A phenylalanine in a loop of the target lay near the middle of the binding site, flanked by an acidic patch and a short hydrophobic strand. The target was a DUF2442 domain-containing protein from a Verrucomicrobiota bacterium, and the binder was a nanobody, numbered here sequentially along its chain. All structures and binding outcomes were computed, and none was measured.

Target sequence: MKAVQTDYLEVTRPEYVADYKIRVGFNDGTVRLVDFGPFLSKARNPDTTDYRDLQKFKTFRVENGDLIWGDFQMIFPTTDLYKGEI

Starting nanobody: QVQLQESGGGLVQPGGSLRLSCAASGSIISLFITGWYRQPPGKQREWVATILIYGKTYYADSVKGRFAISRDNAKNTVYLQMNDLKPEDTAVYYCNAKDQFERSWGQGTQVTVSS

The two are predicted to dock like this:
């Protein structure tokens, strides 16, 4: 049975594709193409809107199974990435 | 709008401990990514620790093993337990709560580590 708890589900392989889309691999072998464009366009918090700059957006990393930007300026619950609910 | 108030700062000897509190009002703290930042004298504010909405925690390398962030949802409060304090930990400590729409800072609490 697949667990949806955040401490169990991990991002393993993010790959920038184009147009603020990242192909996100997870530890259960699932791959999702996640579109960050709408989220960034609706955001109002400067910690988030900074990442409308594409060069900054492309600096994402994985740390302990989470997809992270900066000093946690922008981070998404891994389960929300998995469900496409960002 | 979530409002944040830090407390628990003070003067402490090297090797000592302090527990900082960040009490939230106006909203439920667990709906936000919450963290601690600090501004040492004459330096830029730097990240210390973060707790995610689901409870996972992250720490700056300089504090790993000495500091612990936690959250008590019943008290609507986030804590920073600081152990084995060093002079380098001297700073104003700020708590922060944010989501994609808003970001709130507390007023800060002074921590001074001095012999």
């Amino acid at each position: 049975m697949k667990a949806v708890q955040t401490d169990y589900l991990e991002v393993t392989r993010p790959e920038y594709v184009a147009d603020y889309k990242i192909r996100v691999g997870f530890n259960d072998g699932t791959v999702r193409l996640v579109d960050f464009g709408p989220f960034l366009s609706k955001a109002r918090n400067p910690d988030t809107t900074d990442y409308r700059d594409l060069q900054k957006f492309k600096t994402f990393r994985v740390e302990n199974g989470d997809l992270i930007w900066g000093d946690f300026q922008m981070i998404f619950p891994t389960t929300d990435l998995y469900k496409g609910e960002i | 709008q979530v409002q944040l108030q830090e407390s628990g700062g003070g003067l402490v000897q090297p090797g000592g401990s302090l527990r900082l509190s960040c009490a939230a009002s106006g909203s439920i703290i667990s709906l936000f990514i919450t963290g601690w930042y600090r501004q040492p004298p004459g330096k830029q504010r730097e990240w210390v620790a973060t707790i995610l909405i689901y409870g996972k925690t992250y720490y700056a390398d300089s504090v790993k093993g000495r500091f612990a962030i936690s959250r008590d949802n019943a008290k609507n409060t986030v804590y920073l337990q600081m152990n084995d304090l060093k002079p380098e930990d001297t700073a104003v400590y700020y708590c922060n709560a944010k989501d994609q729409f808003e970001r709130s800072w507390g007023q800060g609490t002074q921590v001074t580590v001095s012999s």

That phenylalanine, target F72, met binder W47 and Y58 in the starting model. Binder K56 and Y58 engaged target E63, N64 and D66, while binder I33 and L52 rested against target I75. CDR3 ran along target R44, N45 and D47. Each variant was compared with the working design, the best obtained up to that point.

The pairing of Y54S in CDR2 with R103E in CDR3 came out behind in the prediction. Y54 had rested on target P77, and R103 had formed a salt bridge with target D47. The variant could not be placed reliably. Losing the ring or bringing a negative charge toward D47 could each have been responsible.

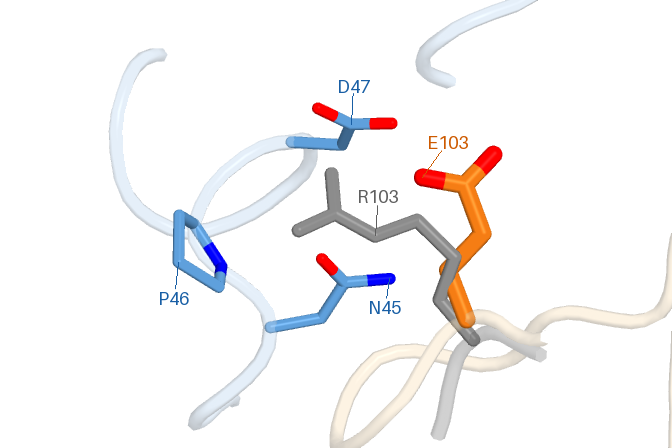
R103E near target N45, P46 and D47, with the old side chain in gray, the new one in orange and target residues in blue. These views use one predicted model apiece and draw its polar contacts as dashes; the text follows the consensus of the predictions, so the two can differ.

Q100P, in CDR3, was predicted to diminish binding. The glutamine had touched target F39 and made backbone hydrogen bonds with R44 and N45, whereas the proline variant had no dependable binding geometry. Proline lacks an amide hydrogen and restricts the backbone, so it probably disrupted this pairing.

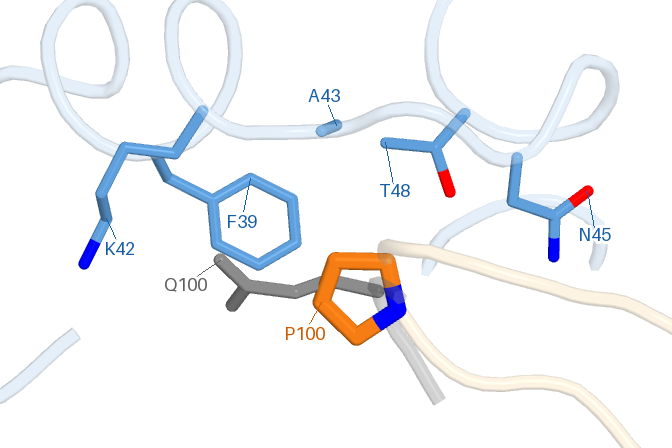
Q100P beside target F39, K42, A43, N45 and T48.

Together, Y54P and Y58D were computed to be unfavorable. Both CDR2 tyrosines were lost, including the Y58 ring against target I68 and F72 and its hydrogen bonds to D66 and the E63 backbone. The resulting placement was uncertain. A short, negative aspartate seemed poorly suited to this acidic patch, although the proline may also have contributed.

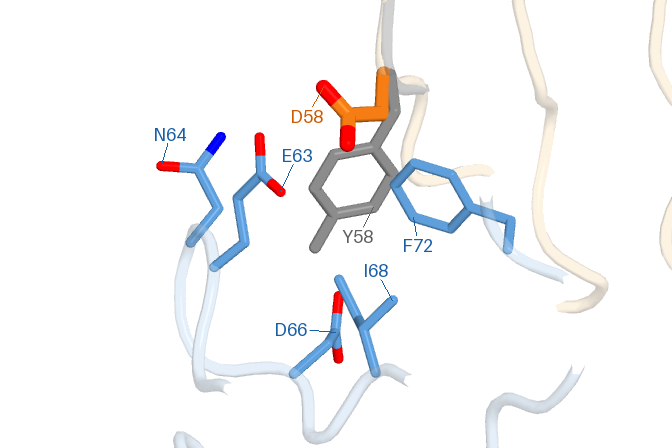
Y58D, laid onto the earlier design's pose, with target E63, N64, D66, I68 and F72.

For Y58F alone, the predicted effect was negative. Phenylalanine kept the ring but lacked the hydroxyl for hydrogen bonding to target E63 and D66, and no trustworthy complex emerged. This suggested that the position depended on the polar tip of tyrosine.

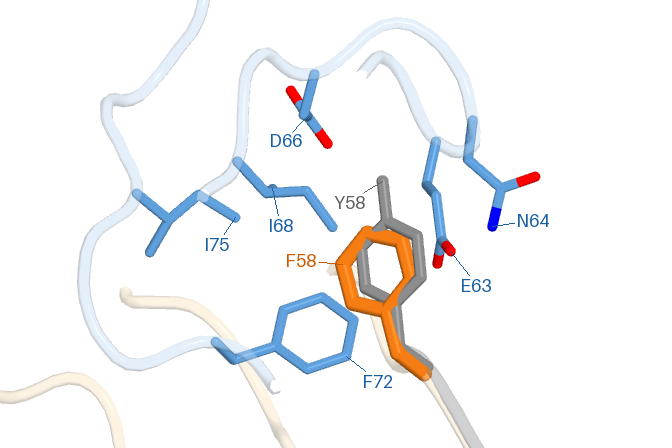
Y58F among target E63, N64, D66, I68, F72 and I75.

With R103Q, the modelled interface improved. The arginine's salt bridge with target D47 gave way to a glutamine that only grazed N45 and D47, while binder Q100 gained contact with target T48. A smaller, neutral side chain may have let CDR3 settle more closely, offsetting the lost charge pair. The substitution entered the working design.

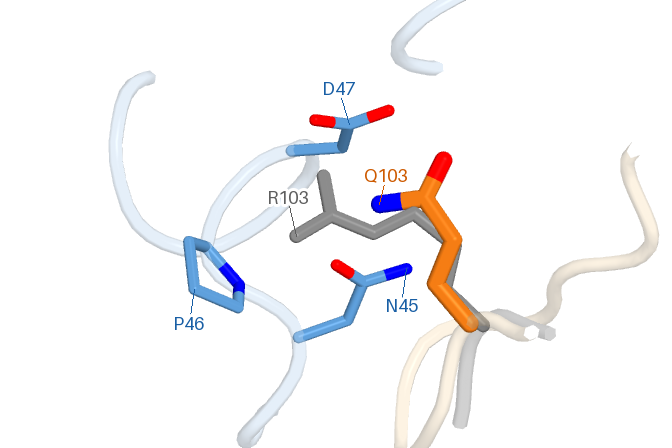
R103Q near target N45, P46 and D47.

T50V, in CDR2, came out ahead in the prediction and was carried forward. Threonine had made only marginal contact with target F72, whereas valine sat against the ring. The two are similar in shape, so exchanging a hydroxyl for a methyl probably gave F72 a better nonpolar neighbor. The gain came despite the loss of a hydrogen bond from binder K98 to the F72 backbone.

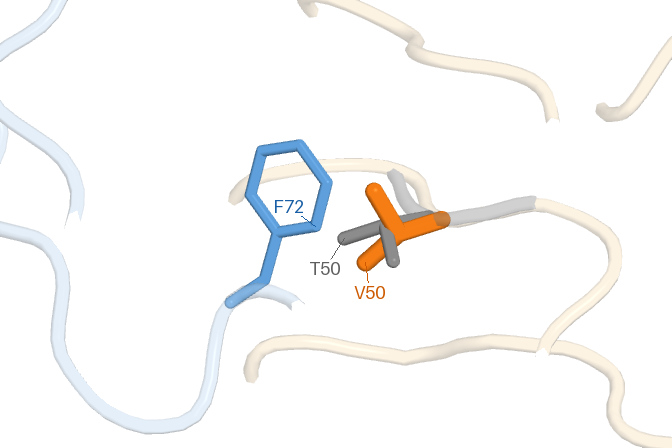
T50V next to target F72.

D99N left predicted binding essentially unchanged and was not retained. Both residues hydrogen-bonded to target N45 through their own backbone, which would explain why removing the charge from this CDR3 side chain mattered little.

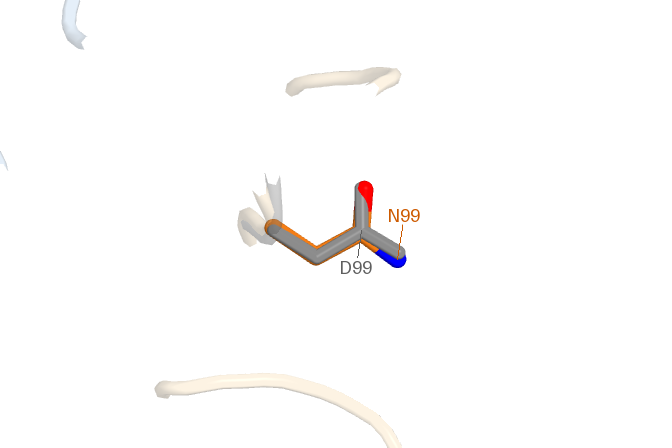
D99N, with no target residue close enough to be drawn.

When I33L in CDR1 was combined with Y54E, the modelled interface deteriorated sharply. Leucine kept the contact with target I75, but glutamate gave up the tyrosine's contact with P77 and lay near the like-charged D66. Binder F32 gained contact with target P77, and binder Q100 lost contact with target A43. This variant alone could not show which substitution was responsible.

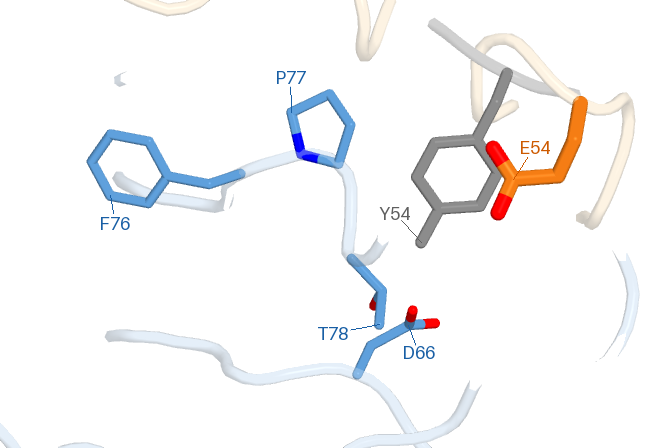
Y54E near target D66, F76, P77 and T78.

K56R, in CDR2, was computed to be strongly unfavorable. Arginine preserved the salt bridge with target D66 but lost the lysine's hydrogen bond to the N64 backbone. Binder F32 gained contacts with target I75, F76 and P77, while binder E102 lost its backbone hydrogen bond to target N45. Charge alone appeared insufficient, and the broader guanidinium group may have shifted the binder.

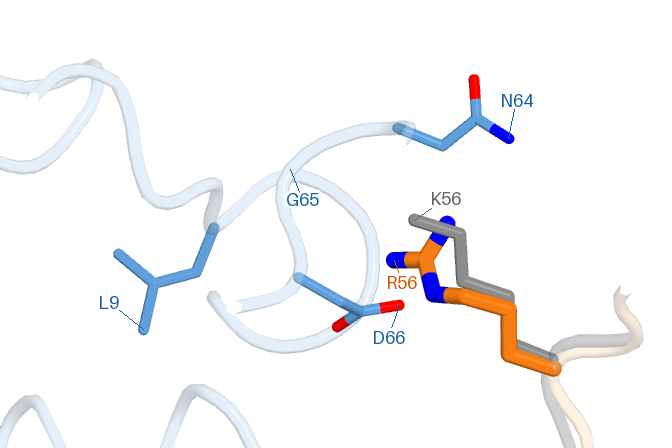
K56R beside target L9, N64, G65 and D66.

On its own, I33L was predicted to diminish binding substantially. The side chain switched from target I75 to F72, binder F32 moved onto I75, and the bond from binder E102 to target N45 disappeared. Leucine branches farther from the backbone than isoleucine and may have fitted this space poorly. It could therefore have accounted for the earlier result with Y54E.

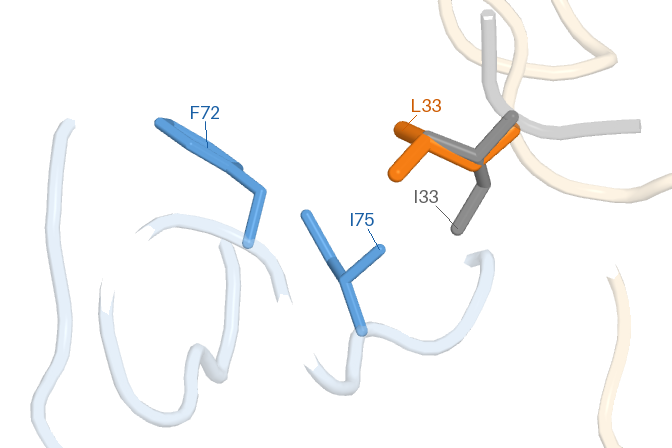
I33L with target F72 and I75.

The predicted effect of L52T with Y54E was positive, and both joined the working design. Threonine only brushed target D66 and I75, where leucine had rested against I75. Glutamate maintained contact with P77 and added hydrogen bonds to the side chain and backbone of T78, despite remaining near D66. The smaller residue at 52 may have let it reach T78, but the contributions were not separated.

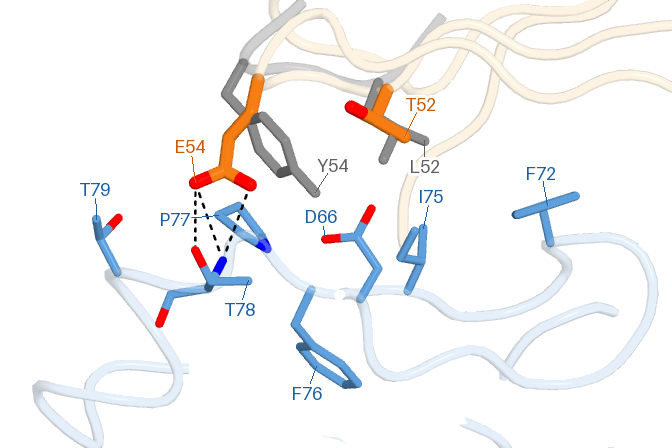
Y54E and L52T with target D66, I75, P77, T78 and T79.

T52H with Y58F came out far behind in the prediction. Histidine pressed against target I75 and P77, and binder E54 lost its hydrogen bond to the target T78 side chain. F58 kept much of the tyrosine's packing but neither of its bonds to target E63 and D66. New contacts from binder Y37 and K98 did not compensate. Y58F had already been unfavorable alone, so the cost of histidine remained uncertain.

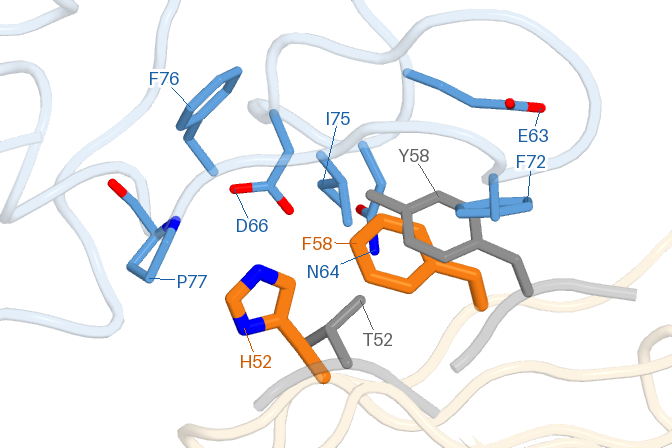
Y58F and T52H with target E63, D66, F72, I75 and P77.

Combining V50P with D99R had a large negative predicted effect. Proline still touched target F72, but R99 lost the backbone bond to N45 and found no stable partner. Binder Q100 lost its pairing with target R44, binder K98 lost its salt bridge with target D47, and binder F101 gained contacts with target F39, K42 and A43. CDR3 appeared to have rearranged, which either substitution could have caused.

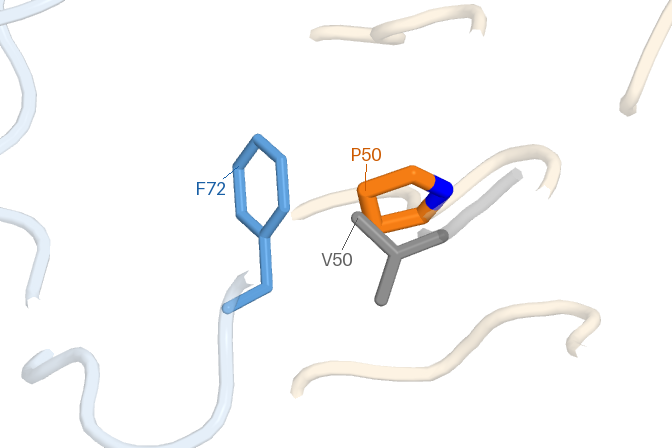
V50P next to target F72.

I33G with T52S was predicted to boost binding, and the pair was adopted. Glycine gave up the isoleucine's contact with target I75, and serine touched I75 only lightly. Nearby, binder L31 gained contacts with target F39 and P77, and binder F32 reached F39, although the salt bridge from binder K98 to target D47 was lost. Removing bulk probably let CDR1 lie closer against this hydrophobic surface, though neither substitution was tested alone.

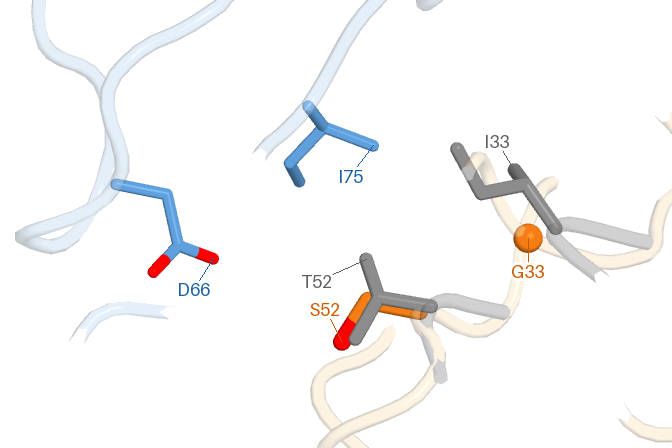
T52S and I33G near target D66 and I75.

F32Y together with D99N was computed to be highly unfavorable. Binder F32 had been nestled among target F39, Q73, M74, I75 and F76, and residue 99 had bonded to N45, but the variant yielded no reliable arrangement. Because D99N had been neutral in an earlier design, F32Y was the likelier cause. Its hydroxyl may have found neither room nor a partner in this largely nonpolar pocket.

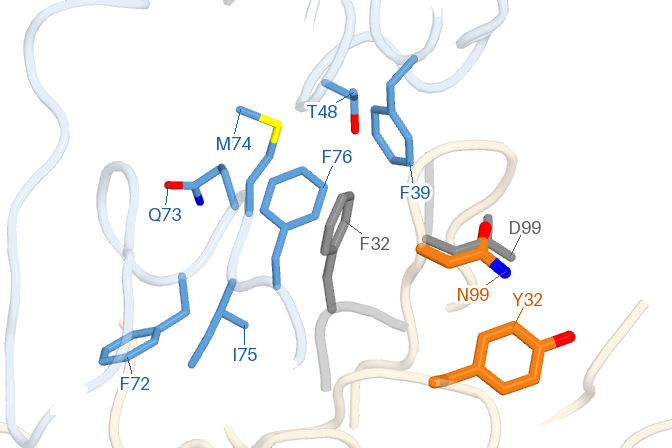
F32Y and D99N, laid onto the earlier design's pose, with target F39, T48, Q73, M74, I75 and F76.

With S52R, the modelled interface deteriorated markedly. Where serine had scarcely reached target I75, arginine lay against it, formed a salt bridge with D66 and hydrogen-bonded to the F76 backbone. However, binder E54 lost bonds to target T78 and T79, and binder F32 lost contact with target F76 while gaining T48. As with histidine, a large residue here seemed to displace its neighbors from more valuable contacts.

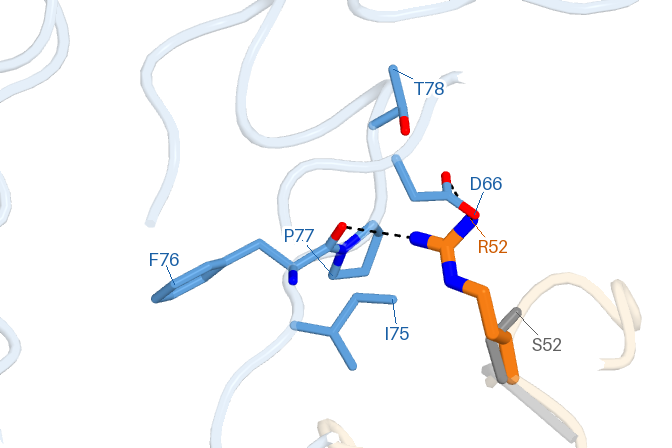
S52R among target D66, I75, F76, P77 and T78.

The variant carrying Y58Q and F101Y fell far behind in the prediction. Y58 had spanned the target from E63 and D66 to F72 and I75, while F101 had rested on R44 and paired with the N45 backbone. The new complex could not be modelled with confidence. Losing Y58 was consistent with earlier results at that position, but F101Y was not assessed separately.

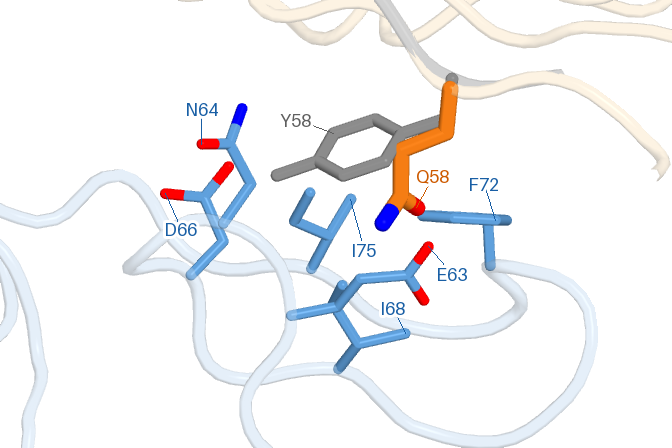
Y58Q, laid onto the earlier design's pose, with target E63, N64, D66, I68, F72 and I75.

Q103N made no appreciable difference to predicted binding and was not kept. Asparagine preserved the hydrogen bond that glutamine had by then formed with target D47, and it added contact with N45. Binder E102 gained a salt bridge with target R44 and binder F32 touched target T48, while binder F101 lost its backbone pairing with target N45. These changes appeared to cancel.

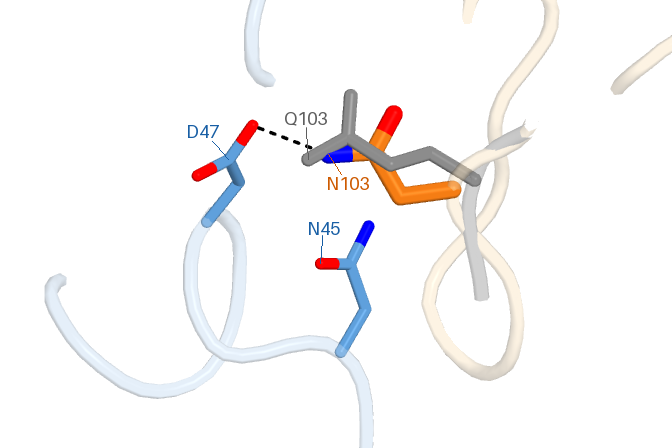
Q103N beside target N45 and D47.

The best design overall carried I33G, T50V, L52S, Y54E and R103Q. It came out far ahead of the starting nanobody in the prediction, and its interface was modelled with confidence.

Final nanobody: QVQLQESGGGLVQPGGSLRLSCAASGSIISLFGTGWYRQPPGKQREWVAVISIEGKTYYADSVKGRFAISRDNAKNTVYLQMNDLKPEDTAVYYCNAKDQFEQSWGQGTQVTVSS

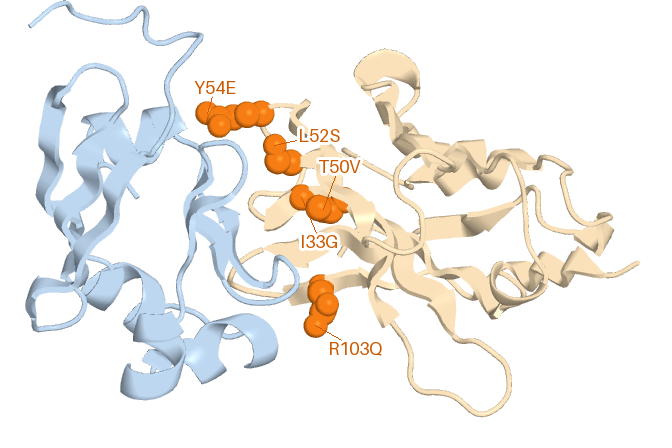
The final complex, with the target in pale blue, the binder in pale orange and side chains that differ from the start as orange spheres.

Overall, the predictions favored nonpolar side chains against the hydrophobic center of the site: binder W47 and V50 on target F72, binder L31 on target F39 and P77, and binder F32 in the pocket by target I75 and F76. At the acidic patch around target D66, they favored lysine at binder position 56 and tyrosine, with its hydroxyl, at 58. Glycine at 33 and serine or threonine at 52 appeared to leave room for CDR1 to approach and for binder E54 to bond with target T78 and T79. CDR3 fared best with its backbone paired to target R44 and N45 and a neutral amide at 103 facing target D47.

The predictions disfavored leucine at 33, arginine at 52 or 56, proline at 100 and every replacement tried at 58. Tyrosine at 32, proline at 50, histidine at 52 and arginine at 99 were also suspect, although each was seen only in combination. An added salt bridge was not expected to help when its bulk cost the neighboring residues their fit.